# A nanobody at the surface of ribosome-binding factor A

Our starting design is a 118-residue nanobody that lies across helices and neighboring loops of ribosome-binding factor A from a Gammaproteobacteria bacterium.

Target: MPKEYGRNRRVADVIQRELASLIQKYVQDAGSGLITISTIDVSPDLRNARIYVTCMGNQLAKETIINDLNELAGQFRHELAQTSTMRSVPKLDFRFDTALERANHLTSLIDSLHNEKKDGS

Starting nanobody: QVQLQESGGGLVQAGGSLRLSCAASGSIGRIISMGWYRQAPGKEREFVAAITRRGVTNYADSVKGRFTISRDNAKNTVYLQMNSLKPEDTAVYYCAVYILRGRLQFYWGQGTQVTVSS

Here is the predicted structure of the unmutated complex.
């Protein structure tokens, strides 16, 4: 595979490790229960990351949990910028990991590969 | 410590309205979201409505179109306007507050009784 084809995967791996730690630090033992990152999709231009999560044992409604995580997205991005070696941290957008969301993600990824764009500047 | 002051509950006839409020005070840091849950006798506590600091709302299906959640960030207060009340809305209503102070901390209020007579 081309080198640039794998770049967003590498960024996704870094975010997954670092963000899992931040979620554990900030969200542990809250009414959200156990939150687990399922997968992360980093856009080809490396500006956006979609974070798919699951939860178990939650007291809060799942939509409320997602809204709260997205409320914290700026804080998480700031923390990632302080502790990671990335030059630029993507914007974070949290969603529940459902079969429909995964199917939409795969379709969008396939479409972007067929429509290949220049790397961002 | 965090203190939650709930008010606005009471007895009302079906079709009536009530407005609940919940003010957070003390060492509250940054409020991430506030909301309302309710518990009827013999039932589990259930979600009613929530609102984030930025104003993103969500509601249980059973209350959509009848209840409106709102907030006053300067007063750290959440409101629940309950219109077209039904006997099935009878419950103890609990304020729920999610704050960031070093880490996320979740607090329940003491509850306020809402009783809707037919």
């Amino acid at each position: 595979m081309p080198k640039e084809y794998g770049r967003n995967r590498r960024v996704a791996d870094v975010i997954q490790r670092e963000l899992a730690s931040l979620i554990q630090k900030y969200v542990q033992d809250a009414g959200s229960g156990l939150i687990t990152i399922s997968t992360i999709d980093v856009s080809p231009d490396l500006r956006n990351a979609r974070i798919y999560v699951t939860c178990m044992g939650n007291q809060l409604a799942k939509e409320t949990i997602i809204n709260d995580l997205n409320e914290l997205a700026g804080q998480f991005r700031h923390e990632l910028a302080q502790t990671s070696t990335m030059r630029s941290v993507p914007k974070l957008d949290f969603r529940f990991d459902t079969a429909l969301e995964r199917a939409n993600h795969l379709t969008s990824l396939i479409d972007s590969l067929h429509n290949e764009k220049k790397d961002g500047s | 410590q965090v203190q939650l002051q709930e008010s606005g509950g009471g007895l009302v006839q079906a079709g009536g309205s009530l407005r609940l409020s919940c003010a957070a005070s003390g060492s509250i840091g940054r409020i991430i979201s506030m909301g309302w849950y309710r518990q009827a006798p013999g039932k589990e506590r259930e979600f009613v409505a929530a609102i984030t600091r930025r104003g993103v709302t969500n509601y249980a299906d059973s209350v959509k179109g009848r209840f409106t959640i709102s907030r006053d960030n300067a007063k750290n207060t959440v409101y629940l306007q309950m219109n077209s009340l039904k006997p099935e809305d009878t419950a103890v209503y609990y304020c729920a507050v999610y704050i960031l102070r070093g880490r996320l901390q979740f607090y329940w209020g003491q509850g306020t009784q809402v009783t809707v007579s037919s």

Every structure and outcome here is a computer prediction, untested by experiment. Numbering runs sequentially along each chain, without an antibody scheme.

The binder's CDR1 and CDR2 loops meet the target's helical stretch from Glu63 to Leu72. CDR3 reaches across to target Tyr26, Val27 and Ala30, while the framework rests against target Leu60 and Ala61. Each round alters the parent sequence, the best design so far, and is compared with it.

## CDR2 and target Glu71

What happens to binding with R53G+R54K? It likely goes up. Both binder arginines form salt bridges with target Glu71, and both bridges disappear. Gly53 only grazes Glu71, while Lys54 keeps the packing and backbone hydrogen bond there but loses the bond to target Asn70. Binder Tyr98 gains contact with target Asp29. The bridges appear dispensable, though we cannot credit either substitution alone. Both pass into the parent sequence.

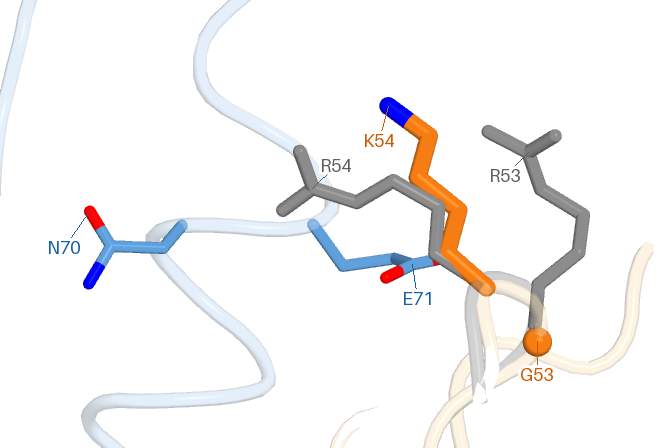
R53G+R54K beside target Asn70 and Glu71, with old side chains gray, new ones orange and target residues blue. Only one of the repeated predictions is pictured each time, with dashes for its possible hydrogen bonds; the text goes by what most predictions agree on, which may be fewer bonds.

Does T52K+V56Y reduce affinity for the target? Yes, predicted affinity falls sharply, and the variant has no reliable placement. Binder Thr52 packs against target Asn67 and hydrogen-bonds to Glu71, and Val56 just brushes Asn67. Both replacements are larger and may crowd the helix, so even a lysine near a glutamate need not help.

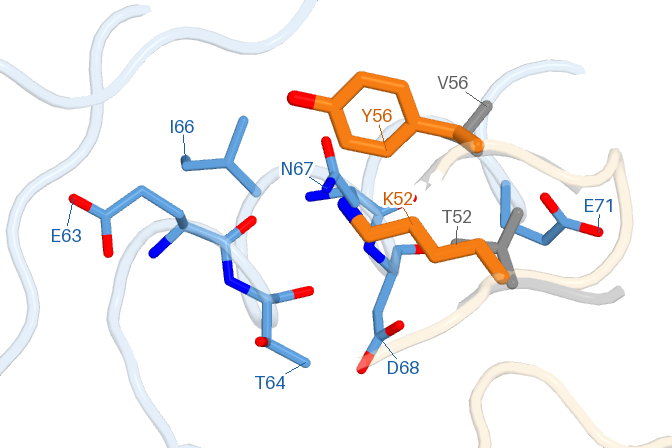
T52K+V56Y, overlaid on the earlier pose, near target Asn67, Asp68 and Glu71.

## Nonpolar contacts of CDR3 and CDR1

Would L100R+F106N make the binder hold the target any differently? Yes, far more weakly in the prediction, with no dependable pose. Binder Leu100 lies against target Tyr26, and Phe106 against target Gly31 and Leu60. Making both polar plausibly sacrifices the benefit of burying greasy surface.

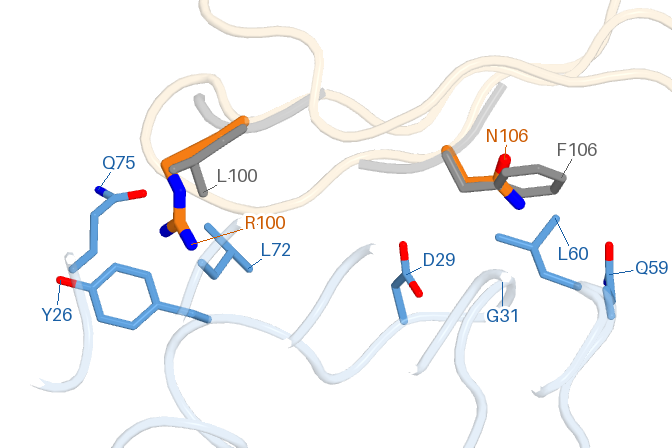
L100R+F106N, superimposed on the earlier pose, near target Tyr26, Gly31 and Leu60.

After R30S+F106H, how well does the nanobody bind? Probably less well than before. Binder Arg30 hydrogen-bonds to the backbone of target Glu71, whereas serine finds no lasting partner. His106 packs against target Ala30 and Gly31 but gives up Leu60, and binder Tyr98 loses its bond to Asp29. Any of these losses could contribute.

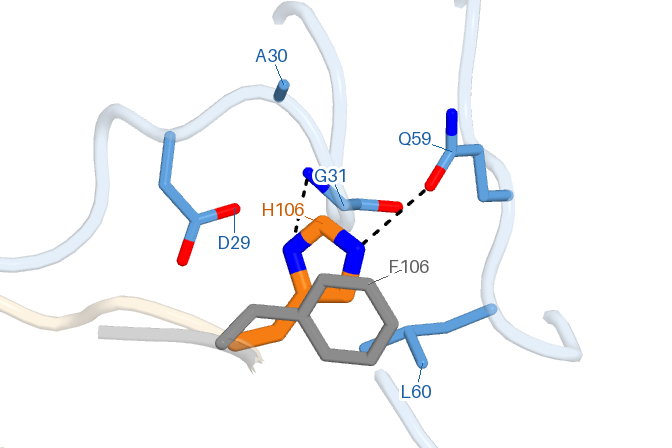
F106H beside target Ala30, Gly31 and Leu60.

Does I32K weaken or strengthen the association? It is predicted to weaken it greatly, leaving the pose uncertain. Binder Ile32 nestles among target Asp68, Glu71 and Leu72. Two acids might seem to invite lysine, but this lone substitution suggests that snug nonpolar packing matters more here than opposite charge.

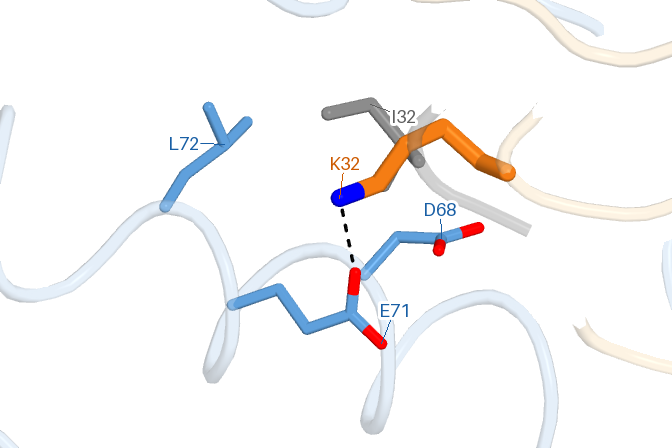
I32K among target Asp68, Glu71 and Leu72.

## Around target Tyr26 and Asn67

What does V56L+G102A do to binding? It likely goes down. Leucine at binder position 56 turns a glancing contact with target Asn67 into real packing, while position 102 only skims target Tyr26 either way. The contacts do not explain the decline.

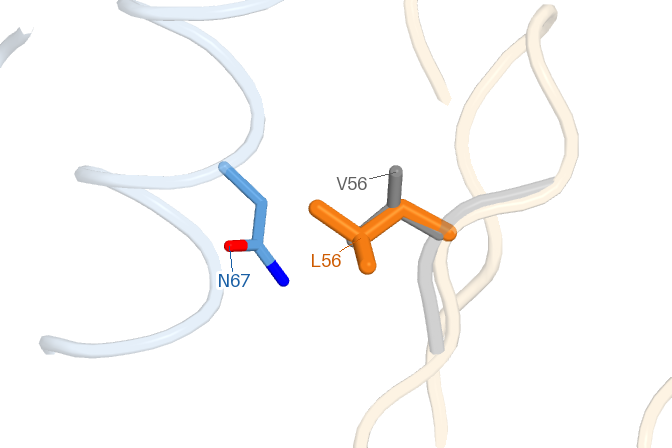
V56L beside target Asn67.

Does L104N lower affinity? Yes, computed affinity drops steeply, and no trustworthy pose emerges. Binder Leu104 makes a backbone-to-backbone hydrogen bond with target Tyr26 and packs against Val27 and Leu72. Asparagine is similar in size and could offer the same backbone bond, so its polar amide is the likely problem.

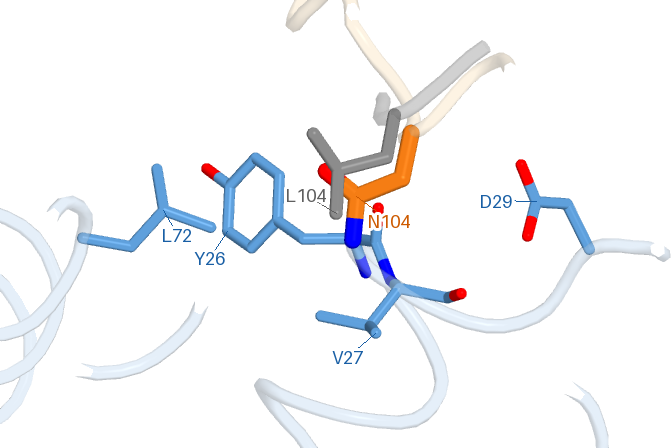
L104N, overlaid on the earlier pose, near target Tyr26, Val27 and Leu72.

Would L104V+Q105R change the binder's hold? No, predicted binding is essentially the same. Binder Val104 keeps the backbone bond and Val27 contact, trading target Leu72 for packing against Tyr26 and Ala30. Position 105 remains marginal, and binder Tyr98 shifts from target Asp29 to Ala30. A smaller hydrophobic residue seems tolerable at 104, but without a gain the parent sequence stays.

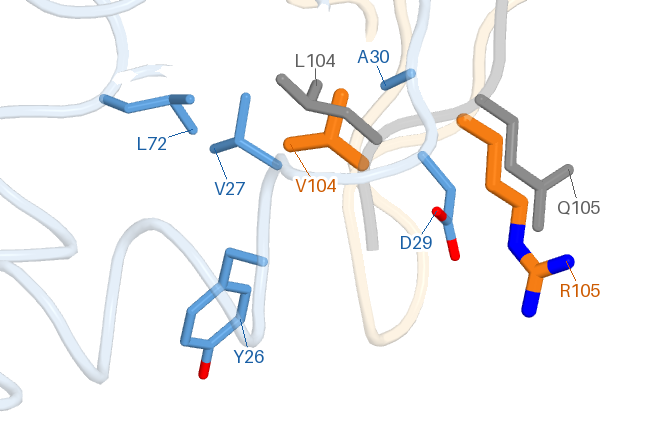
L104V+Q105R beside target Tyr26, Val27, Ala30 and Leu72.

How well does the nanobody bind after N58D+R103I? Probably far less well, and its placement becomes unreliable. Binder Asn58 packs against target Glu63 and hydrogen-bonds to Thr64, so aspartate would put like charges together. Binder Arg103 lies against target Tyr26 and bonds to the Gln28 backbone, a bond isoleucine's side chain cannot make. Either substitution could be responsible.

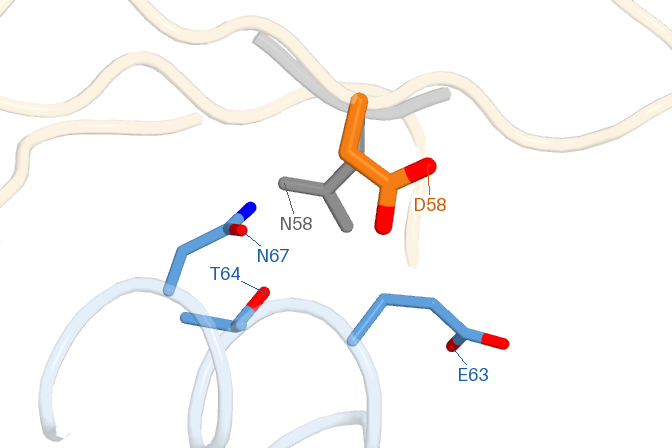
N58D near target Glu63, Thr64 and Asn67.

Does K54R+L104D loosen or tighten the association? It loosens it greatly in the model, with no convincing pose. Binder position 54 regains its original arginine beside target Glu71, while 104 brings a charge to target Val27 and Leu72. Given the result with asparagine, aspartate is the likelier cause, though it is not tested alone.

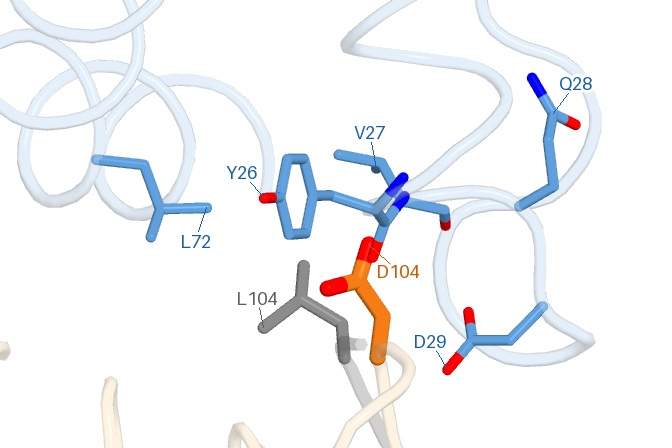
L104D, superimposed on the earlier pose, near target Tyr26, Val27 and Leu72.

## Between target Asp68 and the loops

What happens to binding with Y98N? It likely rises. Binder Tyr98 hydrogen-bonds to target Asp29 and Ser32 and packs against Asp29, Leu60 and Asp68. Asparagine replaces all this with a hydrogen bond to Asp68. Perhaps a polar partner suits that acid better than an aromatic ring does, so fewer contacts need not mean a poorer design. Asn98 joins the parent sequence.

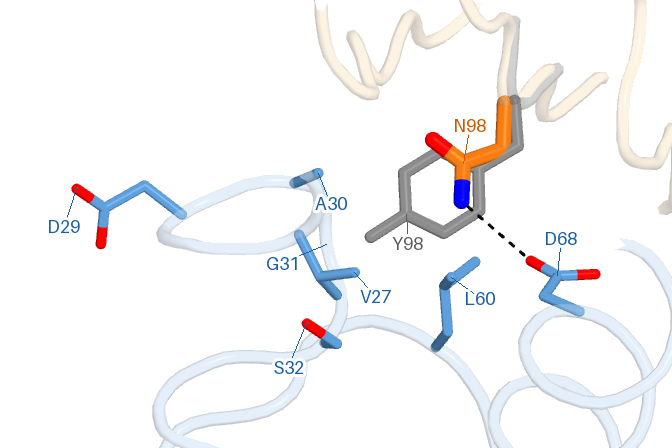
Y98N among target Asp29, Ser32, Leu60 and Asp68.

Does T52S+F106E reduce affinity? Yes, predicted affinity decreases greatly. Binder Ser52 keeps threonine's hold on target Glu71 but loses Asn67. Glu106 packs against target Gly31 and bonds to its backbone, abandoning phenylalanine's contacts with Ala30, Gln59 and Leu60. Binder Asn58 also loses its bonds to target Thr64 and Asn67, and Leu104 leaves Leu72. One new hydrogen bond seems poor compensation.

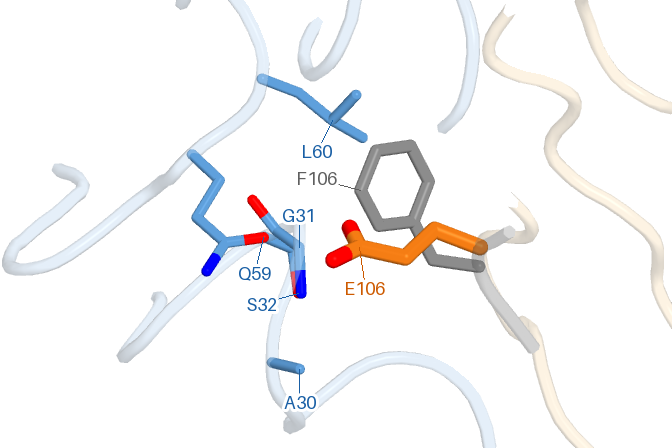
F106E beside target Ala30, Gly31, Gln59 and Leu60.

Would N98R+F106L make the binder hold on any differently? Yes, more strongly, by prediction. Where binder Asn98 offers a hydrogen bond, arginine forms a salt bridge with target Asp68, bonds to Ser32 and the Ala30 backbone, and packs against Leu60 and Asp68. Leu106 retains phenylalanine's contacts with Ala30 and Leu60. Binder Trp108 now reaches Leu60 too, although Leu104 loses target Leu72. Arginine's reach and multiple donors look well suited here, but the credit belongs to the pair, and both are carried forward.

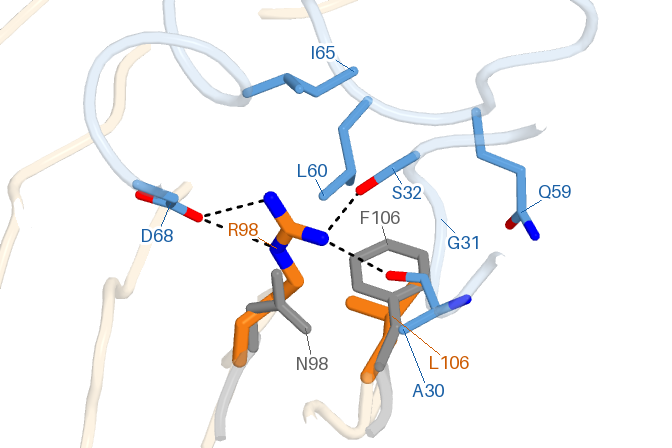
N98R+F106L among target Ala30, Ser32, Leu60 and Asp68.

After R98K+L106E, how well does the nanobody bind? Probably less well. Binder Lys98 keeps the salt bridge to target Asp68 and bonds to Thr64, but loses arginine's links to Ala30, Ser32 and Leu60. Glu106 gives up Ala30 and Leu60 and merely brushes Gly31. Binder Tyr37 and Phe47 also slip off target Ala61 as Phe47 moves to Glu63 and Thr64. Preserving the salt bridge appears insufficient.

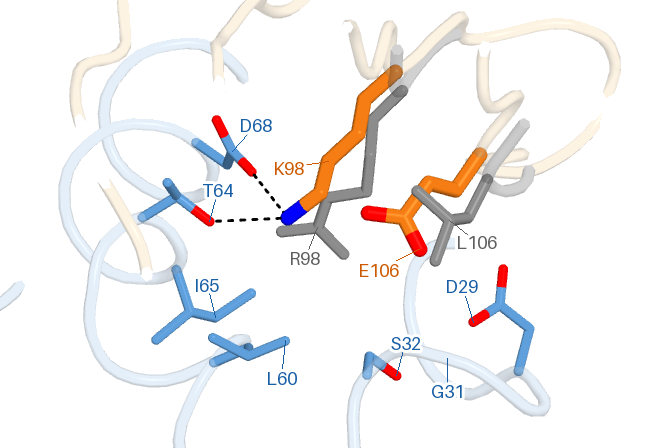
R98K+L106E near target Gly31, Ser32, Leu60, Thr64 and Asp68.

## The helix face at target Thr64 and Asn67

Does S33Q+L100Q weaken or strengthen the association? The prediction is that it weakens it. Binder Ser33 bonds only to target Asp68, while glutamine also reaches Thr64 and Asn67. Gln100 turns leucine's faint contacts into a bond with target Gln75. Other contacts shift, with binder Ile32 losing target Leu72, Ala50 losing Thr64 and Gly53 losing its backbone bond to Glu71. The added bonds may come at the expense of overall fit.

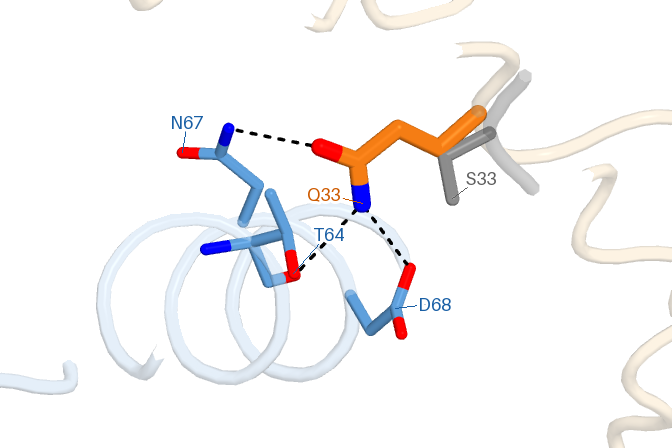
S33Q beside target Thr64, Asn67 and Asp68.

What happens to binding with S33G+N58G? It likely falls. The glycines remove binder Ser33's hydrogen bond to target Asp68 and Asn58's bonds to Thr64 and Asn67, along with its packing against Glu63. Binder Ala50, Gly53 and Val56 lose contacts too, suggesting that these small polar side chains help seat the binder on the helix.

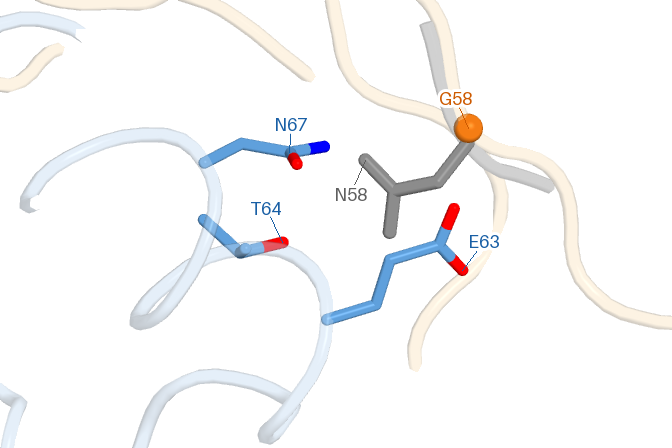
N58G beside target Glu63, Thr64 and Asn67.

## What this target asks of a binder

The best design carries R53G+R54K+Y98R+F106L. It has a confidently modelled interface and is predicted to bind far better than the starting nanobody.

Final nanobody: QVQLQESGGGLVQAGGSLRLSCAASGSIGRIISMGWYRQAPGKEREFVAAITGKGVTNYADSVKGRFTISRDNAKNTVYLQMNSLKPEDTAVYYCAVRILRGRLQLYWGQGTQVTVSS

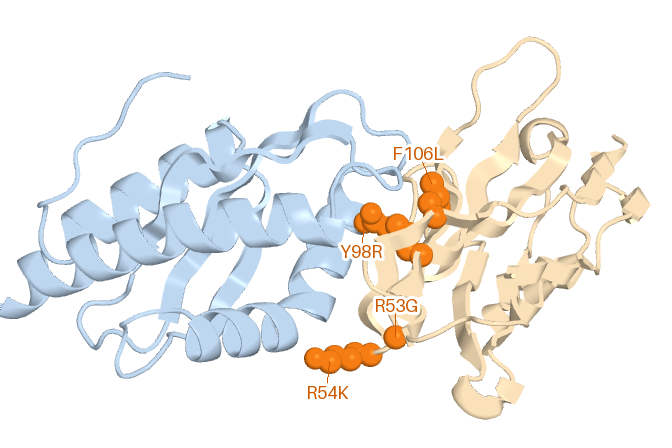
The whole final complex, with the target pale blue, the binder pale orange and side chains that differ from the start as orange spheres.

The predictions favor hydrophobic side chains at binder position 32, against target Asp68, Glu71 and Leu72, and at 104, against target Val27. Lysine at 32 and asparagine at 104 each cause a large predicted loss alone. Position 106 also seems to prefer a nonpolar residue that covers target Leu60, though it is only ever changed in pairs.

At binder position 98, they favor a hydrogen-bond donor for target Asp68, with arginine, accompanied by Leu106, faring best. Along the helix they favor keeping the compact, polar Ser33, Thr52 and Asn58, and they prefer the Gly53 and Lys54 pair to two arginines beside target Glu71.

They argue against charged or polar groups on the nonpolar patches and, less certainly, against extra bulk along the helix or an acid beside target Glu63. On this surface, added hydrogen bonds and salt bridges are no guarantee of better predicted binding.